Single substitutions in a minibinder against UPF0102 protein A3H42_05020

Target sequence: MSSKWSANVKLCRNKIVGKMGEDMGAEYLKTNGFRVLERNFRTRFGEIDIVAQKGREYFFVEVKTRTQTDFGSSLESLPFFRINRLKKMALFYVQKKKIPDSFMHLSLLGIDGSGVQQQITFLPDIVE

Starting binder sequence: PSEEEKKKLIEEIKKELEKEGYEVNIKEIPAEDPEDEDNGGILVIVRGKGKKMYEGFFFPIKNVAEDKEKVVEIILNQ

Computed backbone of the complex, before any changes:
């Protein structure tokens, strides 16, 4: 039984894990009633992993994965520079798409686990 | 596993979890590298009775094909 589960999953490479993580994040959000508006939306400050909407609220989502060797949750606070960059990208998106008055959320979607299985958790607001 | 085999595995997992009272949605997640199909899998999205939020569990398709009962067991023992 113990050898039936392959640890030979390539999810631990940053680039590969990123796309699969974004795919998983998008499907999770859709199932939870969010409308996914964008994937990998480019700004001059970087790319927004996922832009989602629920009602009049917009969610600018960073997808983060953790490997087996990491301690703690993927929902740990992001460094300030990551939060600030996500905020700049969110403001750019709102301006470019000419979105009227709306509630903006800076969100974190964490994917935790080994190559045997992964679990998704979602934090809608990483700042107050 | 073939597309038909995947559909059968997915349906069986869904039915077992629904039998235990979960709302279940299962999505195929393709491999990022098309030449490495073993890296793709299924995302099992579940909500227990009375819960407002779904939980998501990703399983490589290779592991699902080897032991689909383990998929159900892992989710039930959360």
């Amino acid at each position: 039984m113990s050898s039936k589960w392959s640890a030979n999953v390539k999810l631990c490479r940053n680039k590969i894990v990123g796309k699969m993580g974004e795919d998983m994040g998008a499907e999770y959000l859709k199932t939870n009633g969010f409308r996914v508006l964008e994937r990998n939306f480019r700004t001059r400050f970087g790319e927004i992993d996922i832009v989602a909407q629920k009602g009049r609220e917009y969610f600018f989502v960073e997808v983060k994965t953790r490997t087996q060797t990491d301690f703690g949750s993927s929902l740990e606070s992001l460094p300030f520079f990551r939060i600030n960059r996500l905020k700049k990208m969110a403001l750019f998106y709102v301006q470019k798409k000419k979105i009227p008055d709306s509630f903006m959320h800076l969100s974190l979607l964490g994917i935790d686990g080994s190559g045997v299985q992964q679990q998704i958790t979602f934090l809608p607001d990483i700042v107050e | 596993p073939s597309e038909e085999e995947k559909k059968k595995l997915i349906e069986e997992i869904k039915k077992e979890l629904e039998k235990e009272g979960y709302e279940v949605n299962i999505k195929e997640i393709p491999a990022e590298d098309p030449e490495d199909e073993d890296n793709g899998g299924i995302l099992v999205i579940v909500r227990g009775k009375g819960k407002k939020m779904y939980e998501g569990f990703f399983f490589p398709i290779k592991n699902v094909a080897e032991d689909k009962e383990k998929v159900v067991e892992i989710i039930l023992n959360q």

The target is the bacterial UPF0102 protein A3H42_05020, possibly represented here by a single domain. Its site combines a helical face, including M20, D23, M24, E27, Y28, T31 and N32, with a strand running from Q117 to I120. The 78-residue starting binder pairs its third strand with that target strand and lays side chains from its sheet and loops against the helical face. All structures and binding outcomes below come from computational prediction, and none is an experimental measurement. Each round makes a substitution in the binder and compares the result with the parent sequence, meaning the best design up to that point.

Round 1. E32→N is computed to be neutral. Binder E32 lies in a loop and rests against target I16 and K19, whereas the shorter, uncharged asparagine keeps only the contact with K19. Neither the negative charge nor the reach to I16 appears to matter much, and the parent sequence is unchanged.

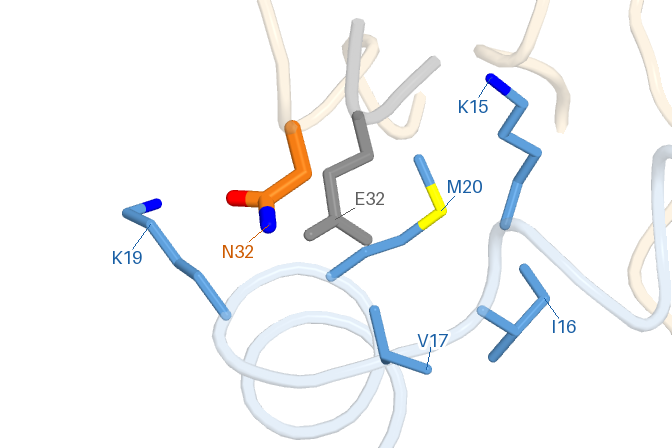
E32→N near target I16, K19 and M20, with the old side chain in gray, the new one in orange and target residues in blue. Here and below, any dashes link polar atoms that lie close in one sampled model; only those that persist from model to model count as bonds in the text.

Round 2. G56→S is computed to be strongly unfavorable. In the parent sequence, G56 of the third strand hydrogen-bonds to target I120, backbone to backbone. With serine, the complex cannot be modelled reliably, so there are no new contacts to compare. A plausible reading is that the strands pair so closely here that even a small side chain is an obstruction. Glycine is retained.

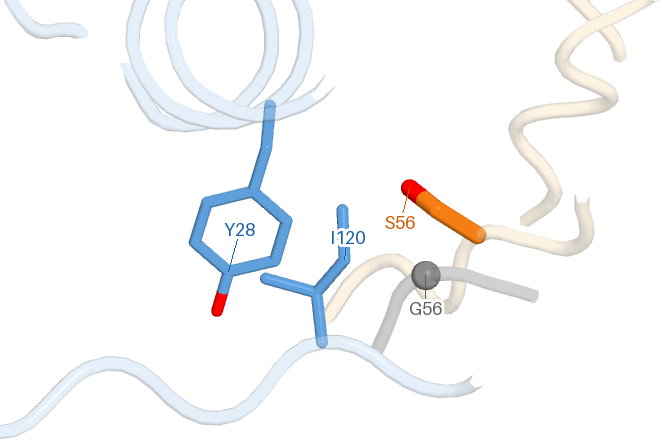
G56→S, shown with target Y28 and I120.

Round 3. The effect of F58→Y is computed to be unfavorable. Binder F58, also in the third strand, sets its ring against target M20 and M24 while its backbone pairs with target Q118. The tyrosine variant has no dependable predicted placement on the target. Its added hydroxyl may be hard to accommodate beside the methionines, which offer a nonpolar surface and are poor hydrogen-bonding partners. The substitution is discarded.

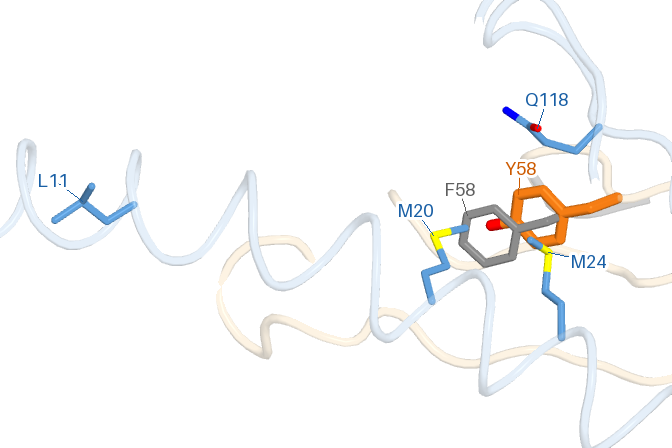
F58→Y, shown with target L11, M20, M24 and Q118.

Round 4. K52→E, a charge reversal in a binder loop, is computed to be favorable. Neither the lysine nor the glutamate stays in contact with the target, so the contacts do not explain the gain. The target is rich in lysine and arginine, and a more negative binder could suit it at long range, but this is conjecture. E52 enters the parent sequence.

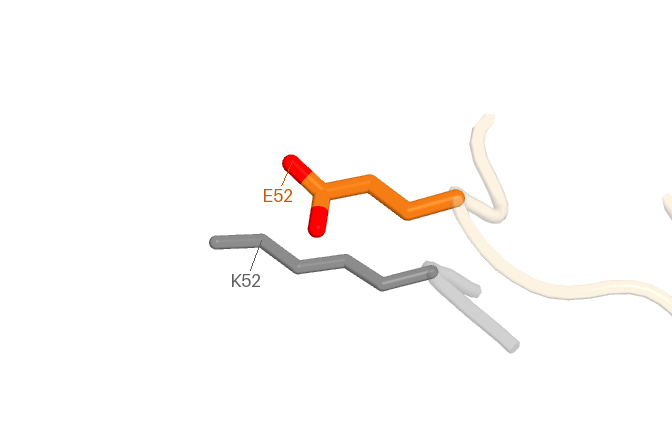
K52→E, with no target residue near enough to be drawn.

Round 5. Y54→F is computed to be favorable. In the loop leading into the binder's third strand, both residues hydrogen-bond through their backbone to target Y28 and N32, and both lie against target T31 and N32. Elsewhere, binder N25 gains a hydrogen bond to target T31, and binder I45 now meets target E27. The ring thus seems sufficient for the local packing, and removing its hydroxyl may let the neighboring sheet settle against the helix. F54 is carried forward alongside E52.

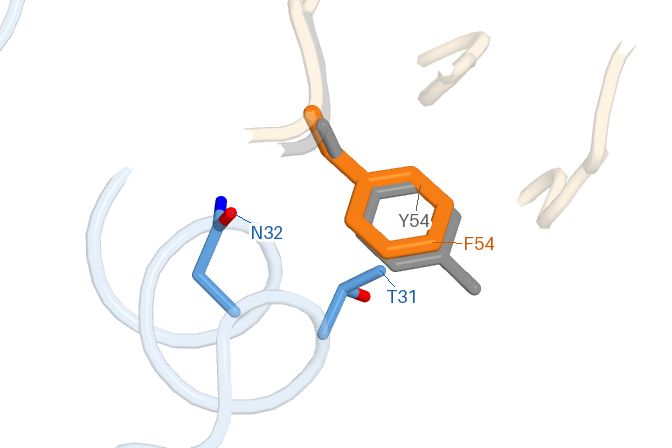
Y54→F, shown with target T31 and N32.

Round 6. For M53→Y, the outcome is computed to be strongly unfavorable. The loop residue M53 of the binder rests on target N32, which the tyrosine only grazes. The disturbance extends to the sheet, where binder N25 loses its hydrogen bond to target T31 and binder I45 separates from target E27 and Y28. A flexible methionine can probably adapt to this spot, whereas a broad, rigid ring may shift the binder against the helix. Methionine stays.

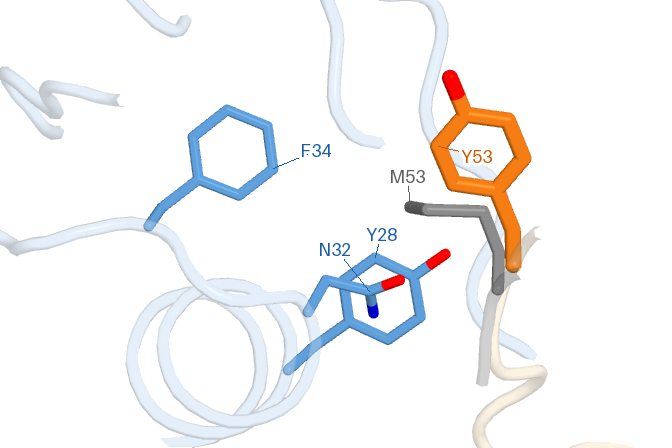
M53→Y, shown with target Y28, N32 and F34.

Round 7. Exchanging isomers in the second strand, I45→L, is computed to be favorable. Binder I45 contacts target E27, Y28 and T31; leucine keeps Y28 and T31 and gives up E27. Since the gain comes with no new partner, it may reflect a better fit, with leucine branching farther from the backbone and presenting its nonpolar tip to the tyrosine ring and the threonine. The parent sequence now carries L45, E52 and F54.

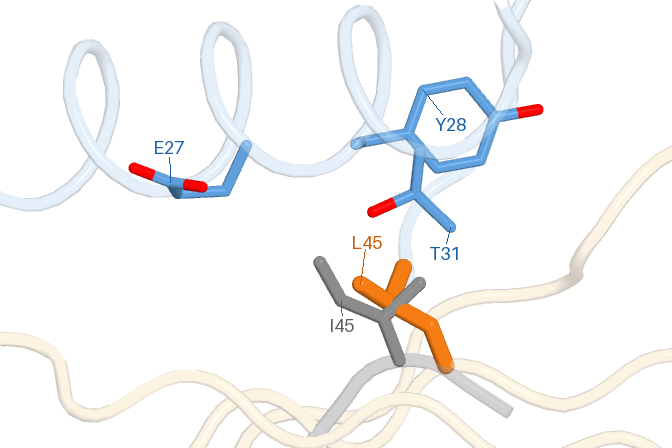
I45→L, shown with target E27, Y28 and T31.

Round 8. N25→S is computed to make no appreciable difference. Binder N25, in the first strand, lies against target T31 and hydrogen-bonds to it, while the shorter serine hardly reaches that residue. The bond therefore appears to contribute little, perhaps because water can satisfy the same polar groups. The parent sequence keeps asparagine.

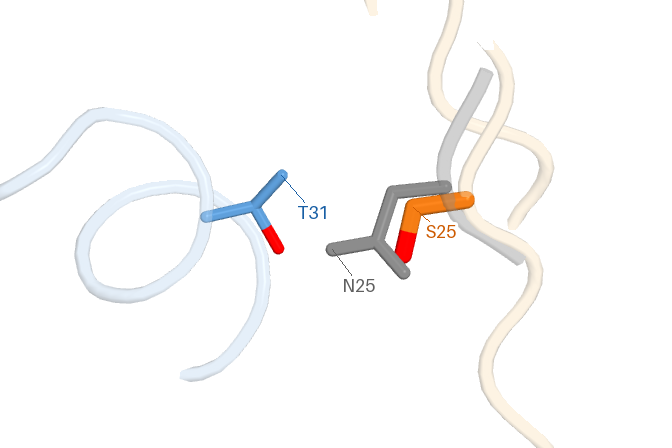
N25→S, shown with target T31.

Round 9. E32→Q is computed to be neutral and is not adopted. In the current parent sequence, binder E32 sits against target G18 and M20; glutamine, similar in size but uncharged, sits against K19 and M20. Binder N63 and K70 also come into contact with target W5, without net benefit. Together with round 1, this suggests that the loop needs no negative charge at this position.

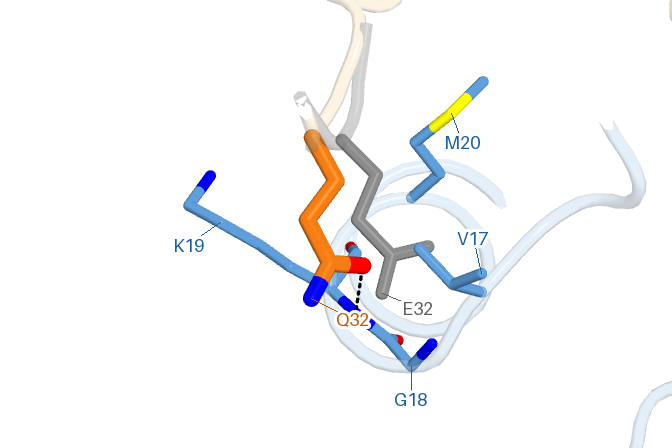
E32→Q near target G18, K19 and M20, with the old binder superposed on the new pose.

Round 10. F54→P is computed to be strongly unfavorable. Binder F54 supplies both a ring against target T31 and N32 and backbone hydrogen bonds to target Y28 and N32. No trustworthy bound arrangement emerges for the proline variant. Proline removes the ring, lacks a backbone NH and restricts the loop's conformation, and any of these could account for the loss. The variant is set aside.

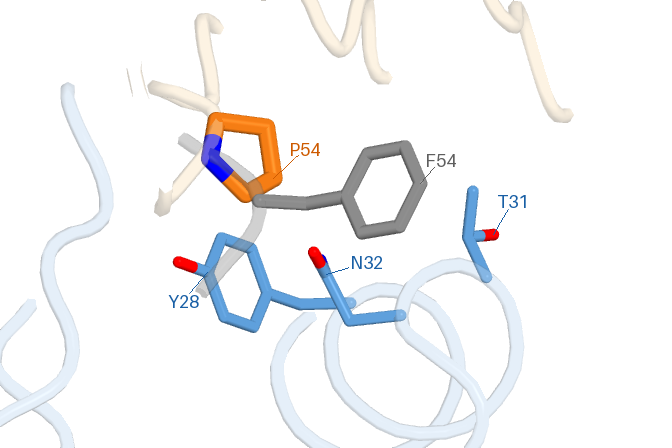
F54→P, shown with target Y28, T31 and N32.

Round 11. The result of N25→A is computed to be neutral. Alanine cannot replace the side-chain hydrogen bond from binder N25 to target T31 and makes only marginal contact there. Meanwhile, binder F58 gains packing against target I16 and Q118, and binder F59 against target W5. These contacts might offset a small loss, but the similar result with serine more simply suggests that the bond is dispensable. The parent sequence stands.

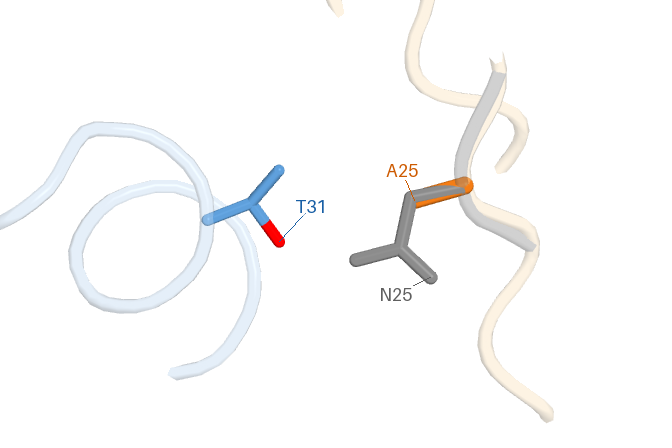
N25→A beside target T31, with the old binder superposed on the new pose.

Round 12. P30→F is computed to have essentially no effect. Binder P30 occupies a loop that skims target M20 and D23, and the much larger phenylalanine still only brushes M20. Binder F58 gains contact with target Q118, but the new ring itself seems to find no surface to cover. Proline is kept.

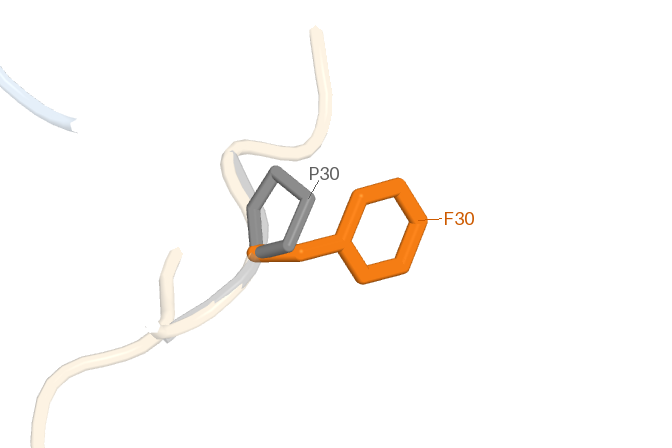
P30→F, with the old binder superposed on the new pose and no target residue close enough to show.

Round 13. At the binder's C terminus, Q78→H is computed to be neutral. Glutamine makes a glancing contact with target Q119, and histidine has no persistent contact at all. The chain end is probably too peripheral for this exchange to matter, and it is not carried forward.

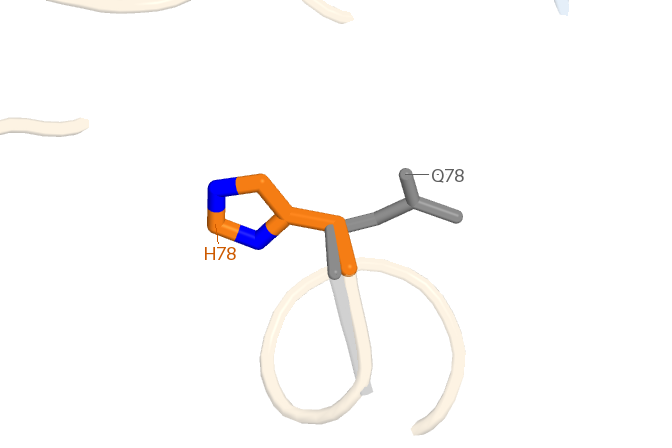
Q78→H, with the old binder overlaid on the new pose and no target residue within drawing range.

Round 14. L45→V is computed to be strongly unfavorable. Binder L45 spans target Y28 and T31, whereas valine contacts T31 alone, and the hydrogen bond between binder N25 and target T31 also disappears. New contacts of binder F58 with target I16 and Q118, and of binder N63 with target W5, do not compensate. The order of leucine, then isoleucine, then valine suggests that this position needs enough nonpolar reach to sit well against Y28. Leucine remains.

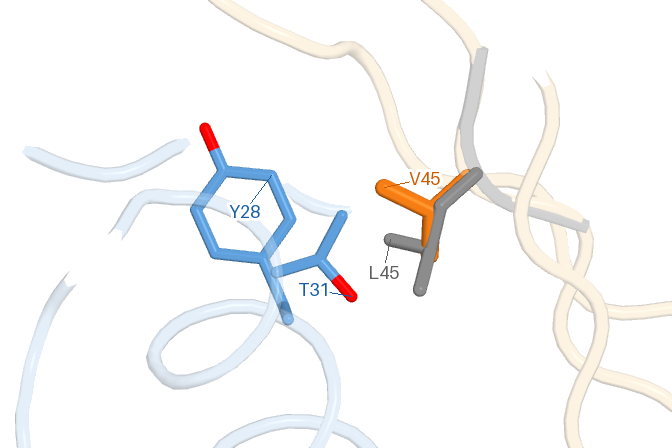
L45→V beside target Y28 and T31, with the old binder superposed on the new pose.

Round 15. The outcome of F54→Q is computed to be strongly unfavorable. Glutamine preserves the backbone hydrogen bonds to target Y28 and N32 but loses the ring's packing on target T31 and N32. Binder N25 no longer bonds to target T31, and binder I29 leaves target M20, although binder M53 gains target Y28 and binder F58 gains target I16 and Q118. The backbone bonds are evidently not enough. Across tyrosine, phenylalanine, proline and glutamine, the likeliest requirement is an aromatic ring, preferably without a hydroxyl. F54 is retained.

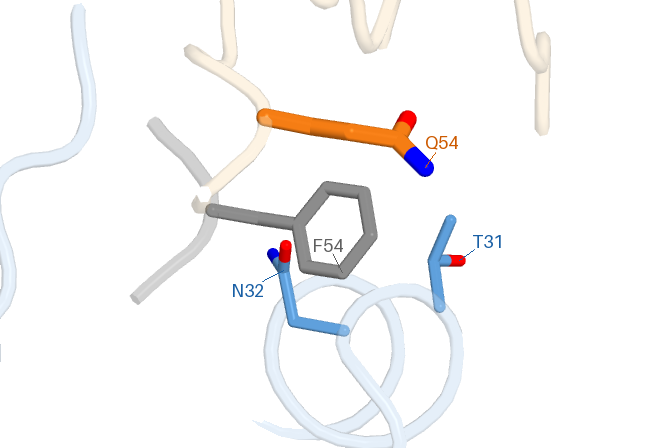
F54→Q, shown with target T31 and N32.

Round 16. F57→S is computed to be neutral. Binder F57, in the third strand, lies against target Q119, while serine makes only faint contact with target Q117, Q118 and Q119. Binder F58 gains target I16 and Q118, and binder P60 gains target C12. Side chains alternate between the faces of a strand, so F57 points away from the side where F58 meets the methionines, which may explain why its ring is expendable. The parent sequence is unaltered.

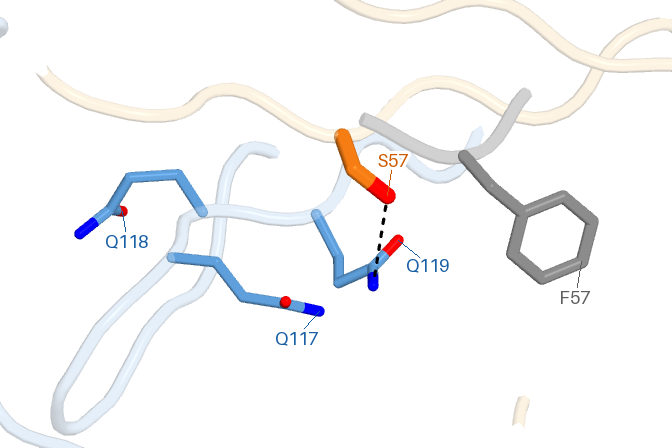
F57→S, shown with target Q117, Q118 and Q119.

Round 17. P30→L is computed to leave binding about the same. Binder P30 lightly touches target M20 and D23, and leucine, like phenylalanine before it, only grazes M20. Binder F59, N63 and K70 gain contact with target W5, with no overall advantage. Added nonpolar bulk at this loop position appears to go unused, and the substitution is not kept.

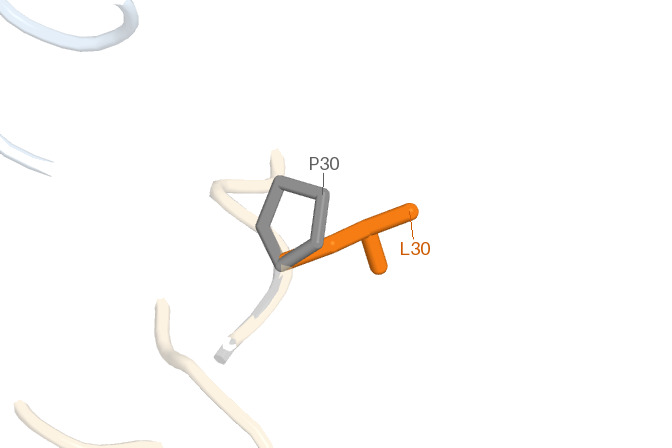
P30→L, with the old binder overlaid on the new pose and no target residue near enough to appear.

The best design overall is that of round 7, combining I45→L, K52→E and Y54→F. It is computed to be far more favorable than the starting binder, and its interface is predicted with confidence.

Final binder sequence: PSEEEKKKLIEEIKKELEKEGYEVNIKEIPAEDPEDEDNGGILVLVRGKGKEMFEGFFFPIKNVAEDKEKVVEIILNQ

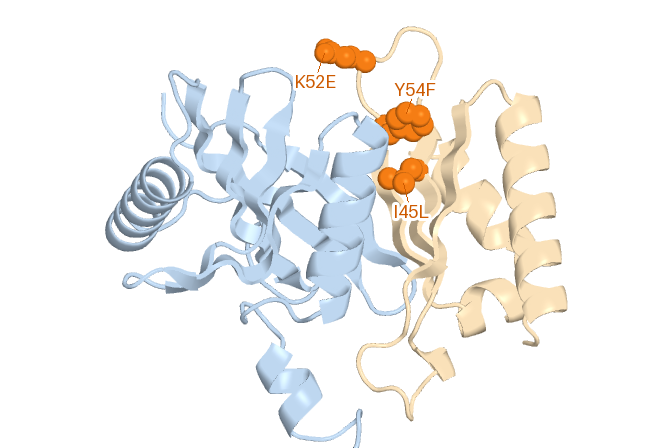
The final complex, with the target in pale blue, the binder in pale orange and the side chains that differ from the start as orange spheres.

For this target, the predictions favor a binder that pairs a strand with target Q118 and I120 while covering the adjacent helix with well-fitted nonpolar side chains. In the pairing strand, they favor glycine at binder position 56 and phenylalanine at 58, against target M20 and M24. Binder I29 and L43 also cover this methionine patch, although neither is varied here. Around target Y28, T31 and N32, they favor leucine at binder position 45, methionine at 53, and phenylalanine at 54 with its backbone free to hydrogen-bond. Glutamate is preferred to lysine at 52, despite making no lasting contact.

Binder positions 25, 30, 32, 57 and 78 tolerate the replacements tried, and extra contacts with target W5 bring no evident predicted gain. The changes to avoid, according to the predictions, are adding even a serine side chain at 56, placing tyrosine at 53 or 58, shortening 45 to valine, and replacing the ring at 54 with proline or glutamine.